# Shaping a minibinder for a lipocalin-like protein

The target is a lipocalin-like domain-containing protein from Bacteroidales.

Target sequence: MVCMTWGCDKKWPINGNLDGYWQLMTVETKANGTKTDCHRMYMGIQLHMVELTDLGGNGYKSFFGEFSYDEDQDIVIIKNLKGKNATSDDGQLAAIPDLNPYGINAQETVFKVVKADGKALILESDYARLTLRSF

Starting minibinder sequence: MKVKITKNGKTVVTDEDMPPMFMNDVDEDGYEYIYSFEIKNGKLIISRYDLETPSLEYISSDDFEIEILD

Folding the sequences together gives this model.
């Protein structure tokens, strides 16, 4: 019984076409249909981690948290998002309003994978539809 | 500023116009980490994530080979 952990094959592609760094292009809020064009905002996906980053000078905060992908159901769960700029890096979950610019309105969000072809990624929750592009 | 970052035969090239870039690593004790590299205000910022929680630590460039490509 040697290969019971996720690390048995170090090259195992647990996230498939979702892995990597993605530019967040639009956030469409479902309640009112508002579609916001994003400027130099990013979602990085690696293993069981997600990174949300504002490099556009928009005044938004940046975060990291847990990422999981269920390929059988084609769903993503993002949870336990924490601020990157906090003095205590292990301490505090992000305030929900600070997550809204990234199309997230809860500490645990379930996204359906609408599209993932390695170039385009479309994620849809009850709150928002996110359009992302690889660069 | 464009930088080339190398550790254990793995190389990442980034600049202030790119998104952050990931690098996976395993230390001498067998622990796995994810590094995220970004250029902000002319400085290289290195975030190290352990994979259990995850948790974040900002680290110096001392463990990496750094080459400025400009």
């Amino acid at each position: 019984m040697v290969c019971m952990t996720w690390g048995c094959d170090k090259k195992w592609p647990i996230n498939g076409n979702l892995d990597g760094y993605w530019q967040l292009m639009t956030v469409e809020t479902k309640a009112n249909g508002t579609k916001t064009d994003c400027h130099r905002m990013y979602m990085g996906i690696q293993l069981h981690m997600v990174e949300l980053t504002d490099l556009g000078g928009n005044g938004y905060k940046s975060f990291f948290g847990e990422f999981s992908y269920d390929e059988d159901q084609d769903i993503v769960i993002i949870k336990n998002l924490k601020g990157k700029n906090a003095t205590s890096d292990d301490g505090q979950l992000a305030a929900i309003p600070d997550l809204n610019p990234y199309g997230i309105n809860a500490q645990e969000t379930v996204f359906k994978v609408v599209k993932a072809d390695g170039k385009a990624l479309i994620l849809e929750s009850d709150y928002a539809r996110l359009t992302l592009r690889s660069f | 500023m464009k930088v080339k970052i190398t550790k254990n035969g793995k190389t990442v090239v980034t600049d202030e116009d790119m998104p952050p870039m990931f690098m996976n690593d395993v230390d001498e004790d067998g622990y796995e980490y994810i590094y995220s590299f970004e250029i902000k205000n002319g400085k290289l910022i290195i975030s190290r994530y352990d994979l259990e929680t995850p948790s974040l630590e900002y680290i110096s460039s001392d463990d990496f080979e750094i080459e400025i490509l400009d």

All structures and binding outcomes here are computed, not measured.

## Candidate 1: E16Y+M18Y

Is E16Y+M18Y predicted to bind better, worse or the same as the starting design?

Result: Worse. The binder's loop residue Glu16 has a backbone hydrogen bond to target Arg40, and Met18 rests against target Phe135. The tyrosines keep neither interaction and only graze the target. Either change could be responsible, and the start remains the working design.

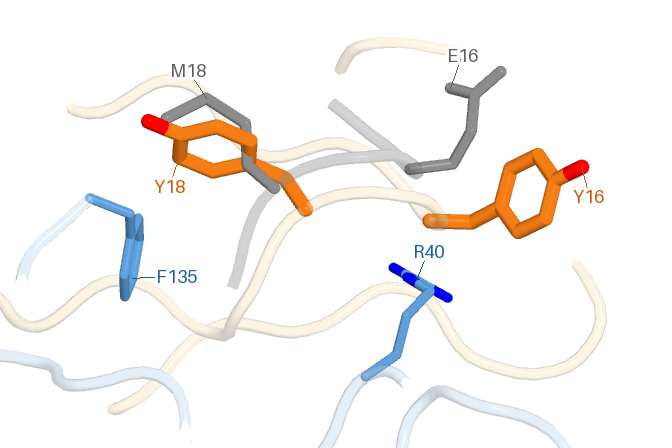
E16Y+M18Y near target Arg40 and Phe135, with old side chains gray, new ones orange and target residues blue. The close-ups each come from a single predicted structure, whose polar contacts are dashed; the text follows the consensus of the predictions, so the two can differ.

## Candidate 2: P20F+Y49E

Would P20F+Y49E bind more weakly than the working design, or more strongly?

Result: Much more weakly, by prediction, with no reliable bound arrangement. The binder's Pro20 lies against target Tyr21, Thr53 and Leu55, while its Tyr49 covers target Met49 and Phe64 and hydrogen-bonds to Glu51 and Lys84. Phenylalanine may crowd the loop, or glutamate may repel target Glu51.

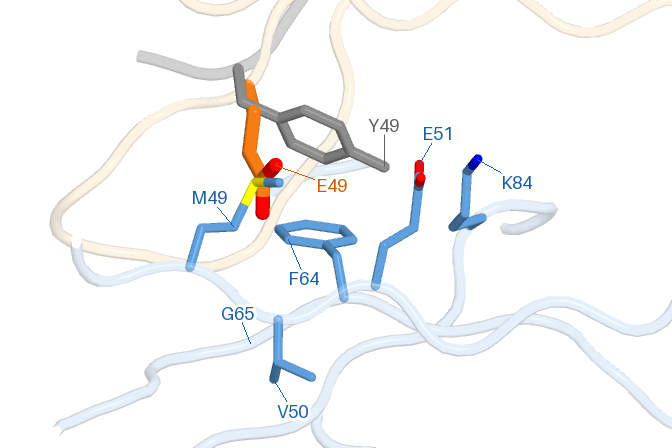
Y49E laid onto the earlier pose, near target Met49, Glu51, Phe64 and Lys84.

## Candidate 3: M18I+Y49F

Is M18I+Y49F a poorer binder than the working design?

Result: No, it is predicted to be better, and both changes carry forward. Binder Phe49 gives up the tyrosine's hydrogen bonds but keeps a nonpolar ring against target Met49 and Phe64. Binder Ile18 leaves target Phe135 and just brushes Leu55.

The binder also shifts, bringing its Met21 against target Tyr21 and giving its Phe22 a backbone hydrogen bond to that residue. This new seating may explain the gain, though neither change can be credited alone.

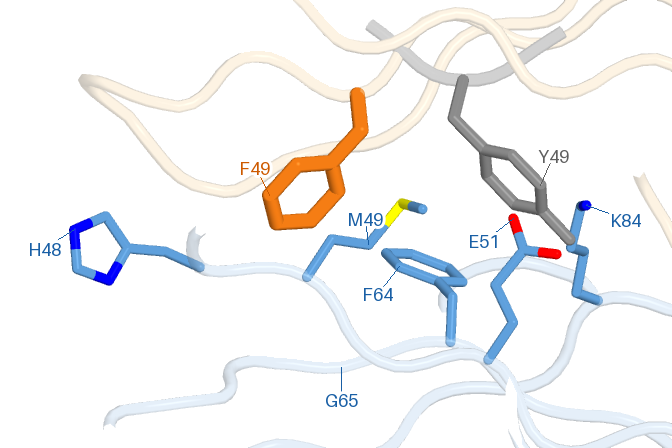
Y49F beside target Met49, Glu51, Phe64 and Lys84.

## Candidate 4: G30M+P54R

What would you expect from applying G30M+P54R?

Result: Expect far weaker binding, with no dependable placement on the target. Binder Gly30 has no lasting target contact, while Pro54 touches target Glu66. Arginine could in principle pair with that glutamate, but either large side chain may disturb its own strand.

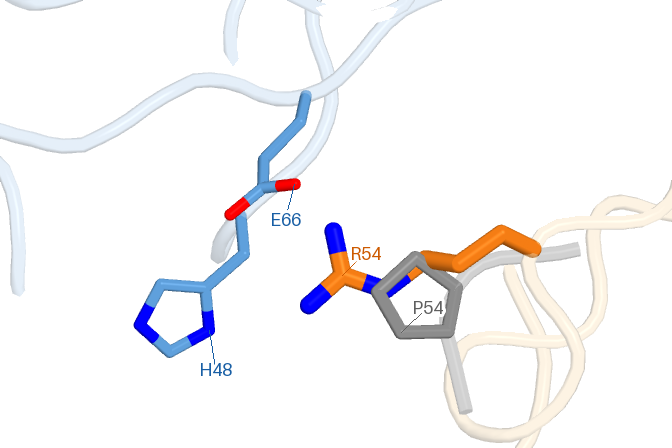
P54R near target His48 and Glu66.

## Candidate 5: I34S

Is I34S better, worse or the same for predicted binding?

Result: Far worse, and the binder's position becomes uncertain. Its strand residue Ile34 nestles against target Gln46, Leu47 and Met49. Small, polar serine probably cannot cover this largely nonpolar patch.

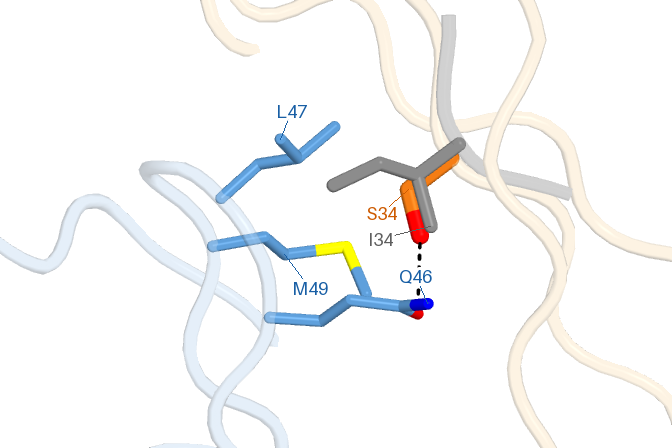
I34S facing target Gln46, Leu47 and Met49.

## Candidate 6: L56F

Would L56F weaken binding or strengthen it?

Result: It is predicted to weaken it greatly, and no convincing complex emerges. The binder's strand residue Leu56 fits against target Phe64 and Lys84. Phenylalanine is also nonpolar, so the likely difficulty is its larger, rigid ring.

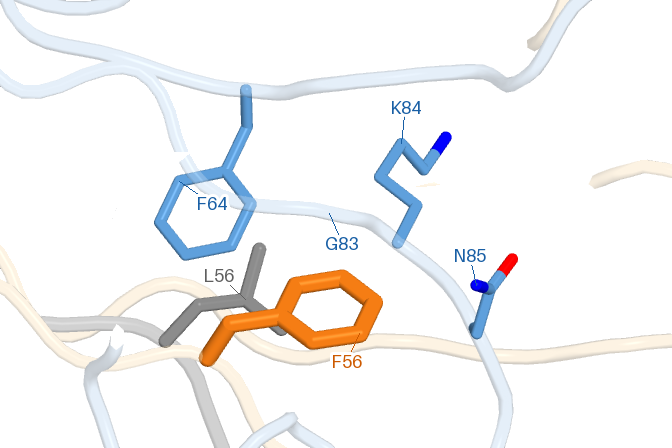
L56F beside target Phe64 and Lys84.

## Candidate 7: S36N

Does S36N make a poorer binder?

Result: Yes, a much poorer one in the prediction, without a clear binding mode. The binder's Ser36 hydrogen-bonds from its strand to target Glu51 and Lys84. Asparagine can form such bonds too, but its longer side chain may not suit the spacing.

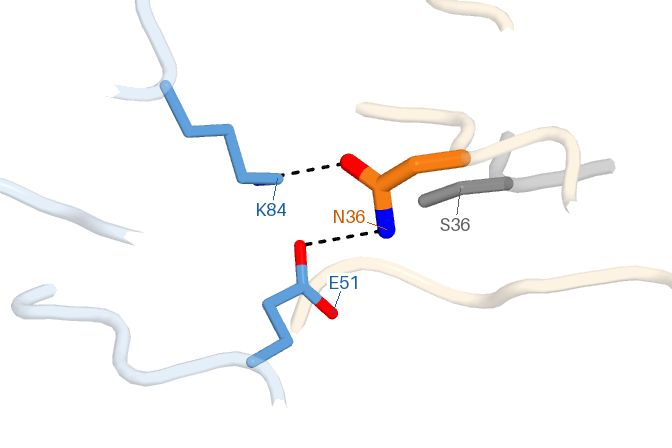
S36N with target Glu51 and Lys84.

## Candidate 8: L56I

What should happen if L56I is applied?

Result: Expect weaker binding. Binder Ile56 meets target Phe64 and Lys84 just as leucine does, so the contacts do not explain the loss. Together with L56F, this suggests that leucine's particular shape matters.

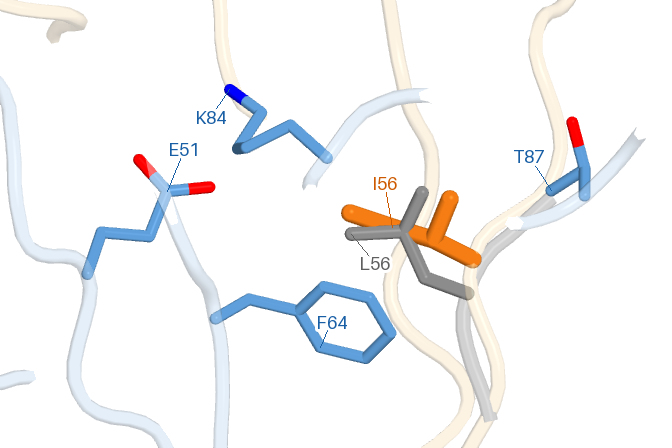
L56I near target Phe64 and Lys84.

## Candidate 9: M21T

Is M21T predicted to be better, worse or the same as the working design?

Result: Far worse, with no trustworthy fit to the target. The binder's strand residue Met21 leans on target Tyr21. Shorter, branched threonine probably lacks the reach and flexibility to lie along that aromatic ring.

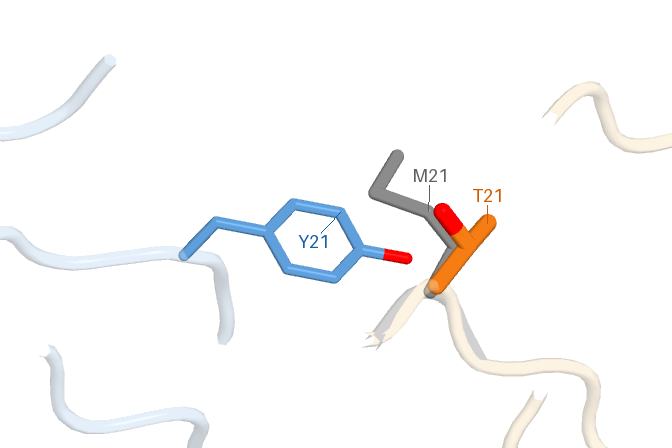
M21T laid onto the earlier pose, beside target Tyr21.

## Candidate 10: E38D

Would E38D bind more weakly or more strongly?

Result: Much more weakly, as modelled, and its bound position is unresolved. The binder's strand residue Glu38 forms a salt bridge with target Lys84. Aspartate keeps the charge but is one carbon shorter, so reach appears important.

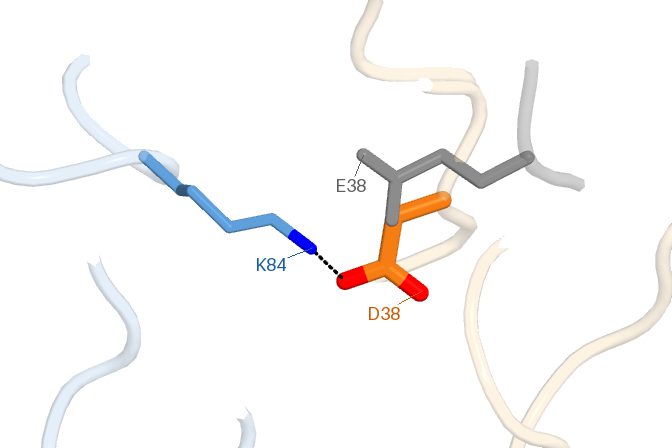
E38D opposite target Lys84.

## Candidate 11: F22S+K40Y

Is F22S+K40Y a poorer binder than the working design?

Result: Yes, it is predicted to be far poorer, with no reliable complex. Binder Phe22 sits among target Tyr21, Gly44, Gln46, Met49 and Glu51, and binder Lys40 hydrogen-bonds to the backbone of target Asn85. Removing the well-surrounded ring is a plausible cause, but K40Y may contribute.

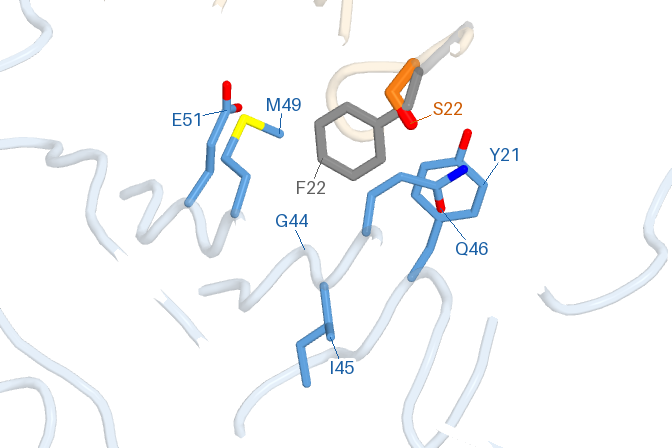
F22S laid onto the earlier pose, among target Tyr21, Gly44, Gln46, Met49 and Glu51.

## Candidate 12: L51D

What would you expect from L51D?

Result: Expect stronger binding, so L51D joins the working design. The binder's loop residue Leu51 touches target Leu47 and His48. Aspartate preserves those contacts and adds hydrogen bonds to the histidine's backbone and side chain, which probably explains the advantage. Binder Asn24 and Glu32 also come against target Leu47, although hydrogen bonds to target Lys84 and Asp90 are lost elsewhere.

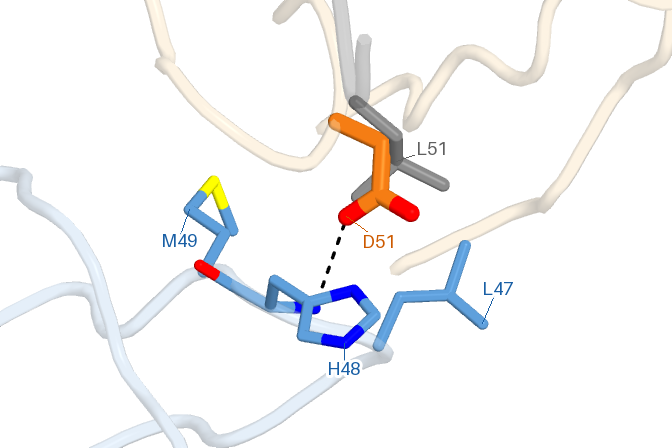
L51D beside target Leu47, His48 and Met49.

## Candidate 13: P20D+E32K

Is P20D+E32K better, worse or the same for predicted binding?

Result: Far worse. Binder Pro20 rests on target Glu51 and Thr53. Aspartate there gains a salt bridge to target Lys84 but puts negative charge close to Glu51. Binder Lys32 keeps little of the glutamate's contact with target Leu47. Repulsion, a looser loop or lost packing could each outweigh the new bridge.

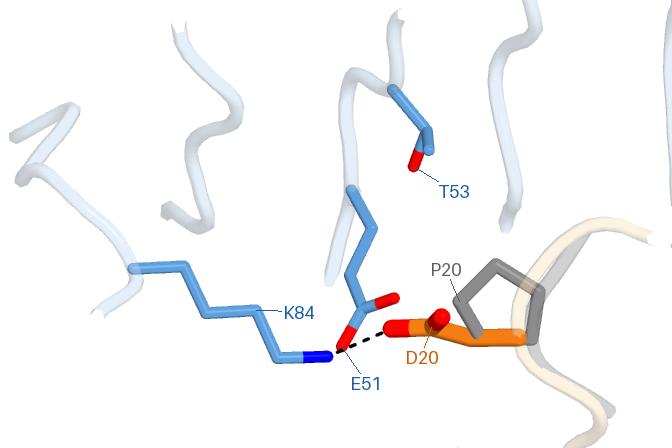
P20D near target Glu51, Thr53 and Lys84.

## Candidate 14: D51Q

Would D51Q weaken binding or strengthen it?

Result: Weaken it, according to the prediction. Binder Gln51 still touches target Leu47 but loses the aspartate's packing and hydrogen bonds with His48. Since leucine also trails aspartate, a short carboxylate seems to suit this site.

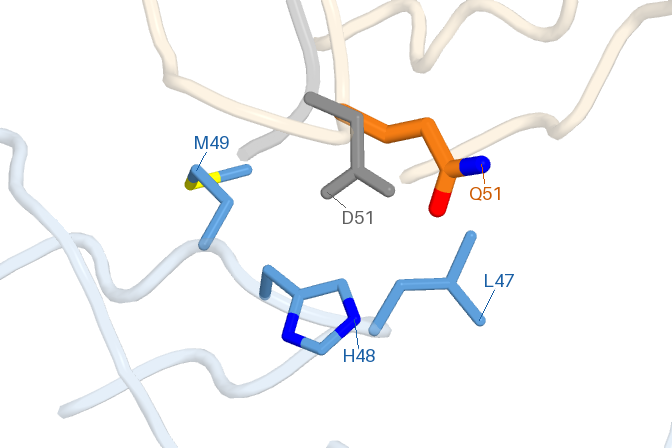
D51Q with target Leu47, His48 and Met49.

## Candidate 15: P54S

Does P54S make a poorer binder?

Result: No, it is predicted to be better, and it carries forward. Binder Pro54 by now contacts target Met49, Phe64, Gly65 and Glu66, whereas serine keeps only Glu66. Elsewhere, binder Ser36 and Ser47 gain hydrogen bonds to target Lys84, and binder Phe49 reaches target His48. Removing a rigid proline from the strand may let the sheet settle more favorably.

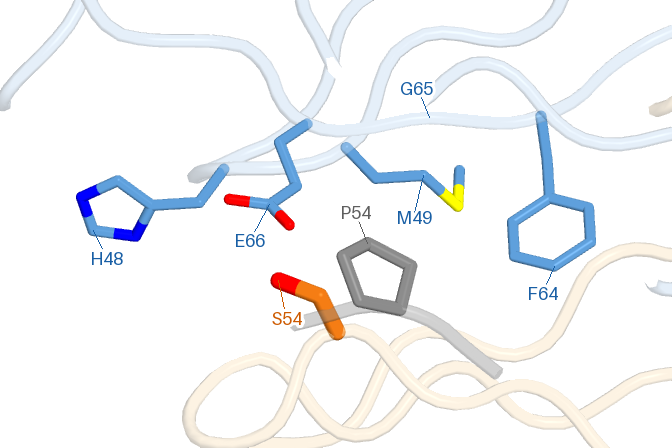
P54S near target Met49, Phe64, Gly65 and Glu66.

## Candidate 16: I18A

What should happen if I18A is applied?

Result: Expect much weaker binding. Binder Ile18 only skims target Leu55, and alanine likewise skims Leu55 and Arg40, so direct contacts explain little. However, binder Pro19 leaves target Leu55, and target Tyr21 loses its contact with binder Met21 and its backbone hydrogen bond with binder Phe22. These interactions arrived with M18I+Y49F, suggesting that isoleucine helps position the loop.

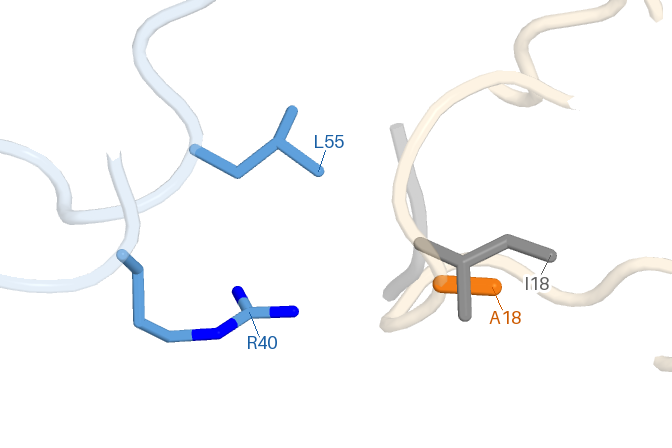
I18A near target Arg40 and Leu55.

## Candidate 17: F22Y

Is F22Y predicted to be better, worse or the same as the working design?

Result: Far worse. Binder Tyr22 keeps the ring's contacts and adds a hydrogen bond to target Glu51, but loses the backbone bond to target Tyr21. Binder Ser36 also lets go of target Glu51, and binder Met21 of target Tyr21. Accommodating the hydroxyl seems to disrupt more than it adds.

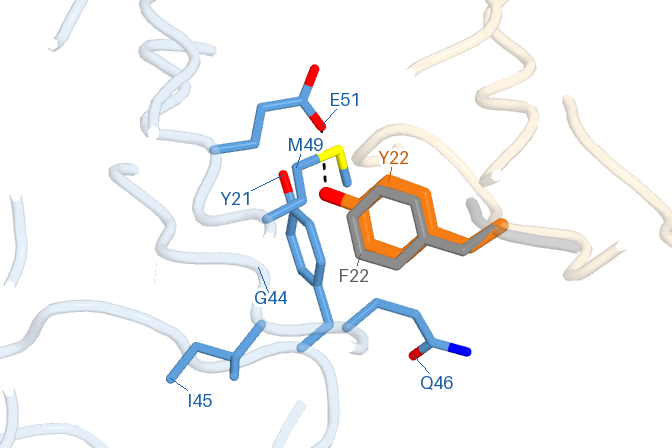
F22Y among target Tyr21, Gln46, Met49 and Glu51.

## Candidate 18: Y58T

Would Y58T bind more weakly or more strongly?

Result: More weakly, by prediction. The binder's strand residue Tyr58 lies against target Asp90 and hydrogen-bonds to it and to the Asn85 backbone. Threonine, probably too short to span the gap, makes no consistent target contact. Binder Ser47 also loses its bond to target Lys84.

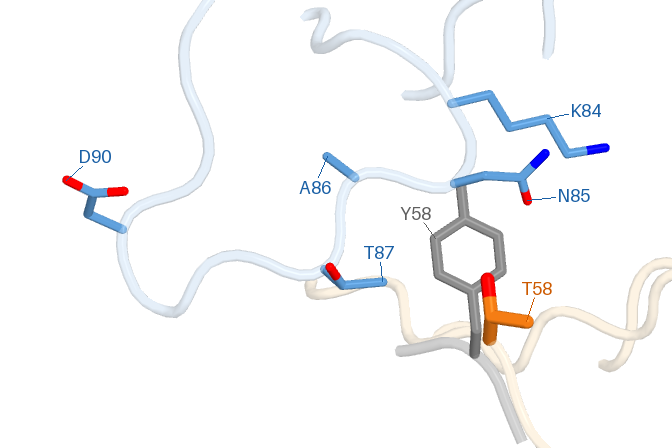
Y58T near target Lys84, Asn85 and Asp90.

## The final design: M18I+Y49F+L51D+P54S

The best design combines candidates 3, 12 and 15. It is predicted to bind far better than the start, with a confidently modelled interface.

Final sequence: MKVKITKNGKTVVTDEDIPPMFMNDVDEDGYEYIYSFEIKNGKLIISRFDDETSSLEYISSDDFEIEILD

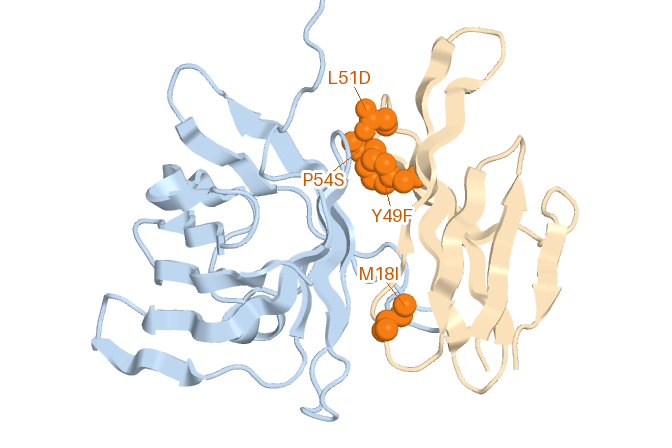
The final complex, with the target pale blue, the binder pale orange and side chains that differ from the start as orange spheres.

## What this target wants from a binder

The predictions favor a closely fitted nonpolar center: binder Met21 and Phe22 against target Tyr21, binder Ile34 against target Leu47 and Met49, and binder Phe49 and Leu56 against target Phe64. Binder Ile18 appears to support this indirectly.

Around that center, they favor polar groups of suitable length: Asp51 for target His48, Ser36 for target Glu51 and Lys84, Glu38 for target Lys84, and Tyr58 for target Asn85 and Asp90. At binder position 54, they prefer serine to proline.

They disfavor shrinking the binder's side chains at 18, 21, 34, 38 or 58, lengthening Ser36 or Asp51, reshaping Leu56 and adding a hydroxyl to Phe22. New negative charge near target Glu51 also looks unfavorable, though that evidence comes only from paired changes.